Q: The target is the PIK helical domain of phosphatidylinositol 3-kinase 1 from Dictyostelium discoideum: QPPTNINSNEMREFFEQITALDPLSDLKQEKYNQLWTLRHYSILFPQVLPRLMLSVPWTQATAVDEAISLLDRWPKLKPYESLELLDAKHANRKVREFAVTCLEDLSEDELLDILLQLVQVLKYEPFHDSKLSRFLLRKAILNRNIGHSFFWYLKSDLHDSNLSERFGILLESYLYA

The starting design is a 91-residue minibinder: SDYLKLMVAIMRDSGISEDDVQEVIKANEEDEVDAIEAFIRIIMRNLKLSQEEALKYIKKGAKKLGPDVGFSDEDIQDFIFSVFLVLLFLN

Modelled complex:
Amino acid sequence: QPPTNINSNEMREFFEQITALDPLSDLKQEKYNQLWTLRHYSILFPQVLPRLMLSVPWTQATAVDEAISLLDRWPKLKPYESLELLDAKHANRKVREFAVTCLEDLSEDELLDILLQLVQVLKYEPFHDSKLSRFLLRKAILNRNIGHSFFWYLKSDLHDSNLSERFGILLESYLYA
Amino acid sequence: SDYLKLMVAIMRDSGISEDDVQEVIKANEEDEVDAIEAFIRIIMRNLKLSQEEALKYIKKGAKKLGPDVGFSDEDIQDFIFSVFLVLLFLN
Repeated sequence: QPPTNINSNEMREFFEQITALDPLSDLKQEKYNQLWTLRHYSILFPQVLPRLMLSVPWTQATAVDEAISLLDRWPKLKPYESLELLDAKHANRKVREFAVTCLEDLSEDELLDILLQLVQVLKYEPFHDSKLSRFLLRKAILNRNIGHSFFWYLKSDLHDSNLSERFGILLESYLYA
Repeated sequence: SDYLKLMVAIMRDSGISEDDVQEVIKANEEDEVDAIEAFIRIIMRNLKLSQEEALKYIKKGAKKLGPDVGFSDEDIQDFIFSVFLVLLFLN
């Protein structure tokens, strides 16, 4: 749907303002509403995707279908942009799975650089068995350096008493059986 | 390293049906994690083992049969570590 009260210069300035903001800063609801209204132009500024996904009226089935359609067409994001989609603010499974697809081609060194952050956002997955967890497991299985770091980051980041108990039991069996 | 060979050897040594063995082989065509997950589930189900018991059983089997399928001591330890990691994700 075309904007009713914005010219091409104002639209460009709007998207440039959004892309220039610190990823941790939040937007007023008015800005999110405008971002969703202009959604079909947003692909020209691919790094706005994390904020665009927060603008989606997720309670509306037609809006959800549109958001998923946008994700299907979206270019891959840079690693730290993908990490933003894996934060607690993003609950939608397809959004989080898109973030993981952006990480598939990372080299060993690139993955190691962000591995701690990836482990830290595992707690925001609604289920242990997620595309993120399987991605990390696969990388850990295929590369000992990644596997070693993944194990130590999991150990250091354990705050869930249920996971901590199971981890300890399995670790004892792994080490001493 | 080809973990599939070792998983198949352990399952056949355990008397597990060929239908179940083929399930792991098929999963391995998709993804290494899928293969290990299927392997663990099949071992636990057929032998009525807990996660802890399954890990111990698989460790023993891997050490027994790993050399027979050409695995070094290092490869065997890598496999056992991979099984341990995958077990962390079972419900």

How does it sit on the target?

A: Binder helix 5 lays F81, F84, L85, L88 and F89 against a hydrophobic surface that includes target F150, F151, F167 and Y174. Helix 4 runs past target I169 and S173, while helix 3 meets R134, L137, R138, I141 and L142. Every residue numbered above 91 belongs to the target, and every mutation is in the binder. All structures and outcomes here come from computation, not measurement.

Q: What happens with E52K, Y57H and E74Q?

A: E52 rests on target I169, E74 forms a salt bridge with R144, and Y57 has no consistent contact. The candidate is a large predicted gain and becomes the best design so far. K52 and Q74 keep the same partners, though that salt bridge goes. Lysine may suit nearby target E172 better than glutamate does, but the three effects cannot be separated.

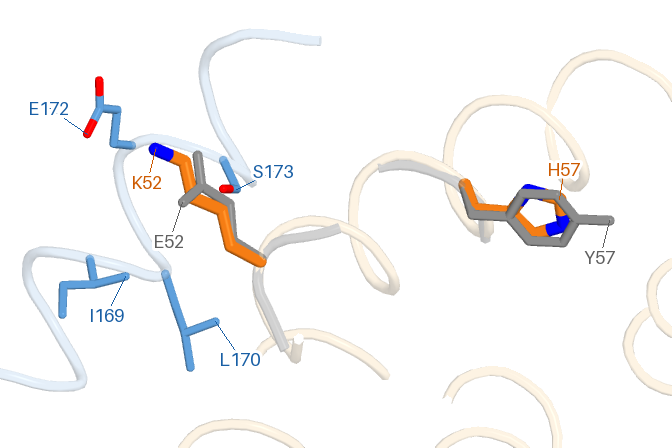
E52K and Y57H are shown with target I169 and E172, with old side chains gray, new ones orange and target residues blue. The close-ups each come from a single predicted structure, whose polar contacts are dashed; the text goes by what most predictions agree on, which may be fewer bonds.

Q: Building on that, what about V33Q, E37W and K59I?

A: V33 lies against target L137 and R138, E37 pairs with R134 near the like-charged D129, and K59 hydrogen-bonds to the backbone of S173 and Y174. Predicted affinity is far lower, so the mutations are dropped. The binder cannot be placed reliably, leaving its new contacts unknown. Tryptophan and isoleucine cannot reproduce the salt bridge and lysine's hydrogen bonds, which may contribute.

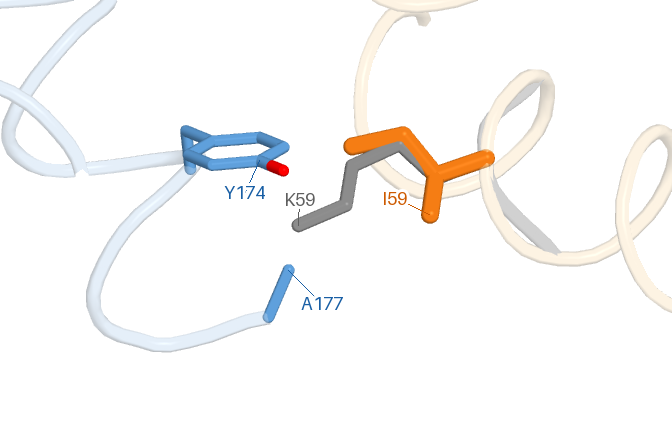
K59I is shown near target Y174 and A177, with the old binder laid onto the new pose.

Q: How do E32I and V33K fare?

A: E32 touches target I141 and L142, beside V33 on L137 and R138. This is a poorer predicted binder than the best design so far. I32 retains only I141, while K33 keeps L137 but sits near the positive R134, which trades its salt bridge with binder E37 for one with D31. Charge repulsion is a plausible cause.

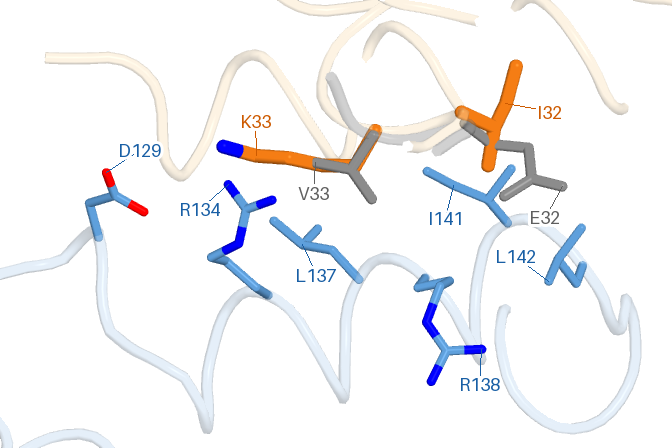
V33K and E32I are shown with target R134, L137, R138 and I141.

Q: And E32I with I36L and Q51E?

A: E32 lies on target I141 and L142, I36 grazes I141, and Q51 only brushes R166 and L170. Predicted affinity is about the same, and nothing is carried forward. I32 and L36 both meet I141, and E51 forms a salt bridge with R166. The added contacts bring no clear net benefit.

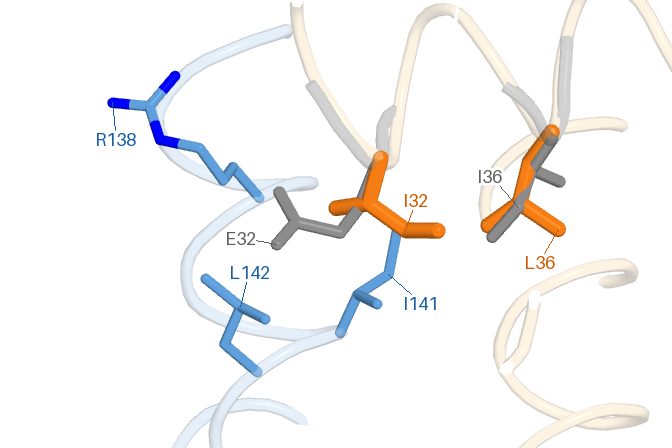
E32I and I36L are shown with target R138, I141 and L142.

Q: What do Q74Y, I80H and N91Y do?

A: Q74 leans on target R144 and I80 on Y174, while N91 just reaches D129 and R166. The result is a large predicted loss. Both tyrosines make only marginal contact. H80 still meets Y174, but binder K59 loses its packing there and its hydrogen bond to S173. The more polar histidine may be a worse neighbor for that ring, though it is not tested alone.

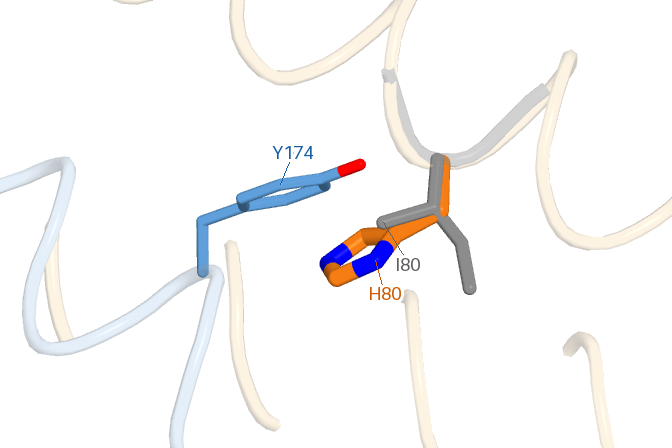
I80H is shown beside target Y174.

Q: Suppose I36L and Q51E come with L85W?

A: I36 and Q51 touch the target lightly, and L85 sits against target F150. This candidate is a far poorer predicted binder. W85 reaches L137, F150, F151 and L154, but binder V33 loses L137 and K59 loses its bond to S173. Since the other two mutations are tolerated alongside E32I, the likeliest explanation is that tryptophan's bulk disturbs the fit.

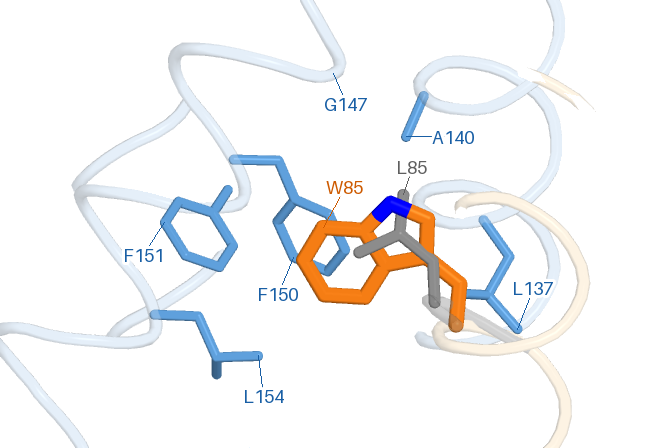
L85W is shown among target L137, F150, F151 and L154.

Q: What about V33I, E37Y and L88M?

A: V33 covers target L137 and R138, and E37 pairs with R134. L88 contacts F167 and hydrogen-bonds to R166 through its backbone. Predicted affinity is much lower. I33 adds R134 and M88 reaches L158, but Y37 has no lasting contact, and binder F89 leaves F150 and L163. The missing E37 salt bridge or the altered helix 5 packing could be responsible.

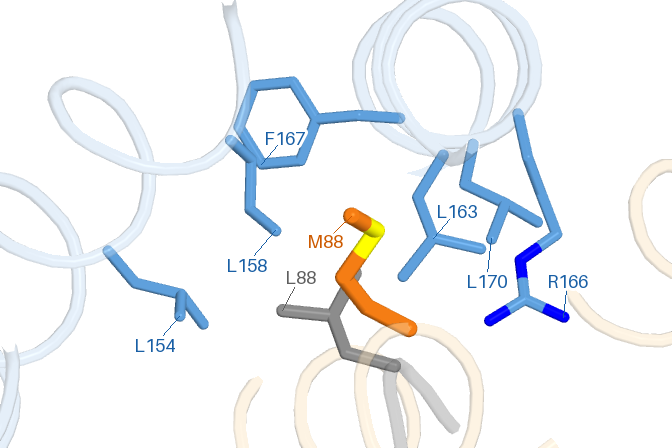
L88M is shown with target L158, R166, F167 and L170.

Q: How does a candidate with E32F and K56S compare?

A: E32 meets target I141 and L142, and K56 rests on S173. Predicted affinity is essentially unchanged, so the best design so far stands. F32 adds contact with R138, while S56 only skims S173 and A177. Either both positions are tolerant or their effects cancel.

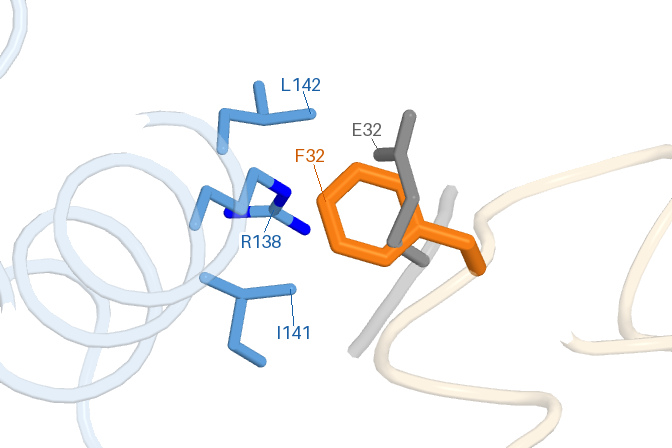
E32F is shown with target R138, I141 and L142.

Q: What follows from Y3I and K59Y?

A: Y3 touches target I141, and K59 lies against Y174 while bonding to the backbone there and at S173. Together the mutations give a predicted loss. I3 has no stable contact, Y59 rests on A177 without those hydrogen bonds, and binder F84 loses Y174. Lysine probably suits the backbone carbonyls at this target helix end, although removing Y3 may matter too.

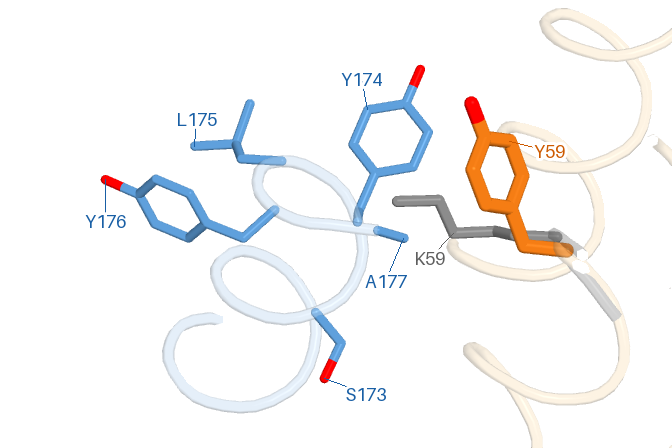
K59Y is shown near target S173, Y174 and A177.

Q: And V33M with D78E?

A: V33 sits on target L137 and R138, and D78 makes a salt bridge with R144. Predicted affinity is lower. M33 spreads onto R134 and I141 as well, while E78 touches R144 without the salt bridge. Glutamate keeps the charge, but its extra length may spoil the pairing geometry. Methionine may also be too large for its site.

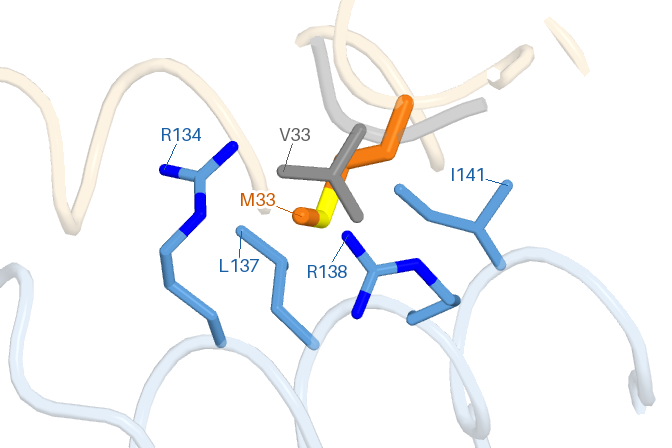
V33M is shown with target R134, L137, R138 and I141.

Q: What is the effect of K52S and L90Y?

A: K52 lies on target I169, and the backbone of L90 hydrogen-bonds to R166. The candidate is a comparable predicted binder and is not kept. S52 makes only glancing contacts, and Y90 preserves the backbone bond, which needs no particular side chain. At position 52, avoiding a negative charge may count for more than having a positive one.

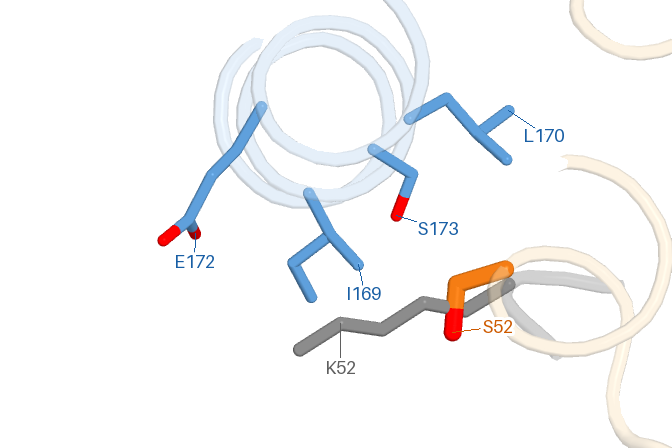
K52S is shown with target I169, L170, E172 and S173.

Q: What about K52Y with F84M?

A: K52 contacts target I169, and F84 nestles among F151, F167, L170, L171 and Y174. A large predicted loss follows. Y52 adds L170, M84 loses F167, and binder L88 gives up its backbone bond to R166. Flexible methionine probably fills this aromatic pocket less well than a phenyl ring, but the tyrosine could share the blame.

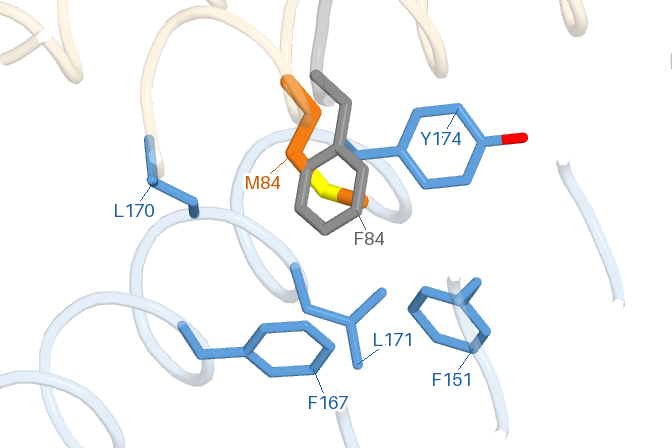
F84M is shown among target F151, F167, L170, L171 and Y174.

Q: How do D2N and I36L fare?

A: D2 is in a loop with no regular target contact, and I36 scarcely reaches target I141. Predicted affinity is slightly higher, so both mutations join the best design so far. N2 remains out of contact, while L36 settles against I141. Leucine's different branching may improve the fit, but the effect is small and not isolated.

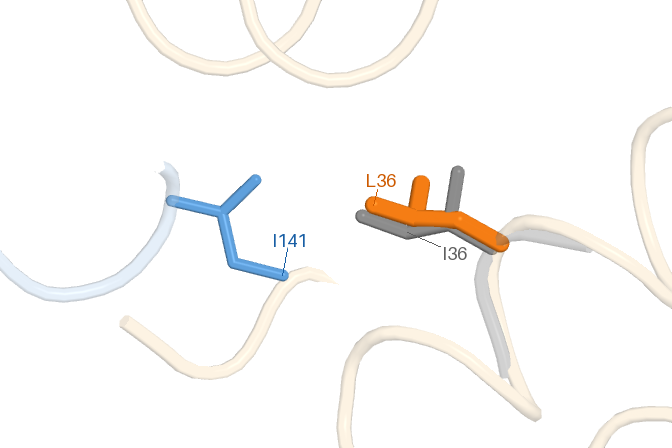
I36L is shown beside target I141.

Q: From there, what do E32I and K48G do?

A: E32 still rests on target I141 and L142, and the loop residue K48 has no persistent contact. Predicted affinity stays about level, and neither mutation is kept. I32 holds only I141, and G48 stays out of contact. A more hydrophobic residue at position 32 seems to offer little here.

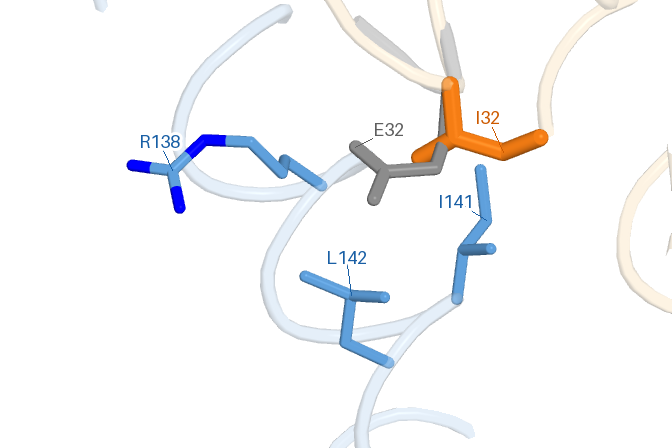
E32I is shown with target R138, I141 and L142.

Q: And E32I paired with F81L?

A: E32 has those same partners, and F81 lies against target G147, F151 and Y174. This is a better predicted binder and becomes the best design so far. I32 keeps both I141 and L142. L81 keeps F151 and Y174 but leaves G147, and binder D75 gains a salt bridge with R144. The smaller leucine may let helix 5 sit more comfortably. No other candidate with E32I gives a predicted gain, which points toward F81L or the combination.

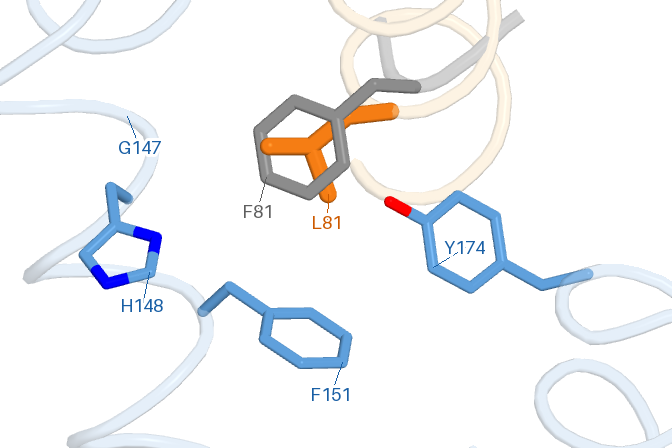
F81L is shown with target G147, H148, F151 and Y174.

Q: Which design is best overall?

A: That last candidate, which carries D2N, E32I, I36L, E52K, Y57H, E74Q and F81L. It is a far better predicted binder than the start, and its interface is modelled with confidence.

Its sequence is: SNYLKLMVAIMRDSGISEDDVQEVIKANEEDIVDALEAFIRIIMRNLKLSQKEALKHIKKGAKKLGPDVGFSDQDIQDFILSVFLVLLFLN

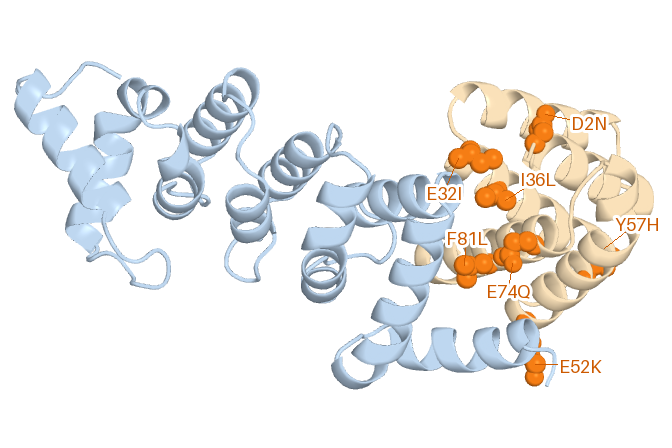
The final complex is shown with the target pale blue, the binder pale orange and the side chains that differ from the start as orange spheres.

Q: What does this target want from a binder?

A: The predictions favor a hydrophobic face on helix 5 with closely fitted side chains. F84 fills the pocket around target F151 and F167, flanked by aliphatic I80, L81, L85 and L88, while F89 reaches L137 and F150. On helix 3, they favor a compact V33, with I32 and L36 against target I141.

Around that core, they favor acidic D34 and E37 facing target R134, aspartates at 75 and 78 facing R144, a non-acidic residue at 52 near E172, and K59 donating hydrogen bonds to the backbone of S173 and Y174. Binder positions 32, 56 and 90 appear more forgiving.

Predicted losses accompany larger residues at 33, histidine at 80, methionine at 84 or 88, tryptophan at 85, and replacement of E37, K59 or D78. Because the mutations come in groups, each of these cautions is an inference. Overall, the predictions favor a good fit with well-placed polar contacts over simply touching more of the target.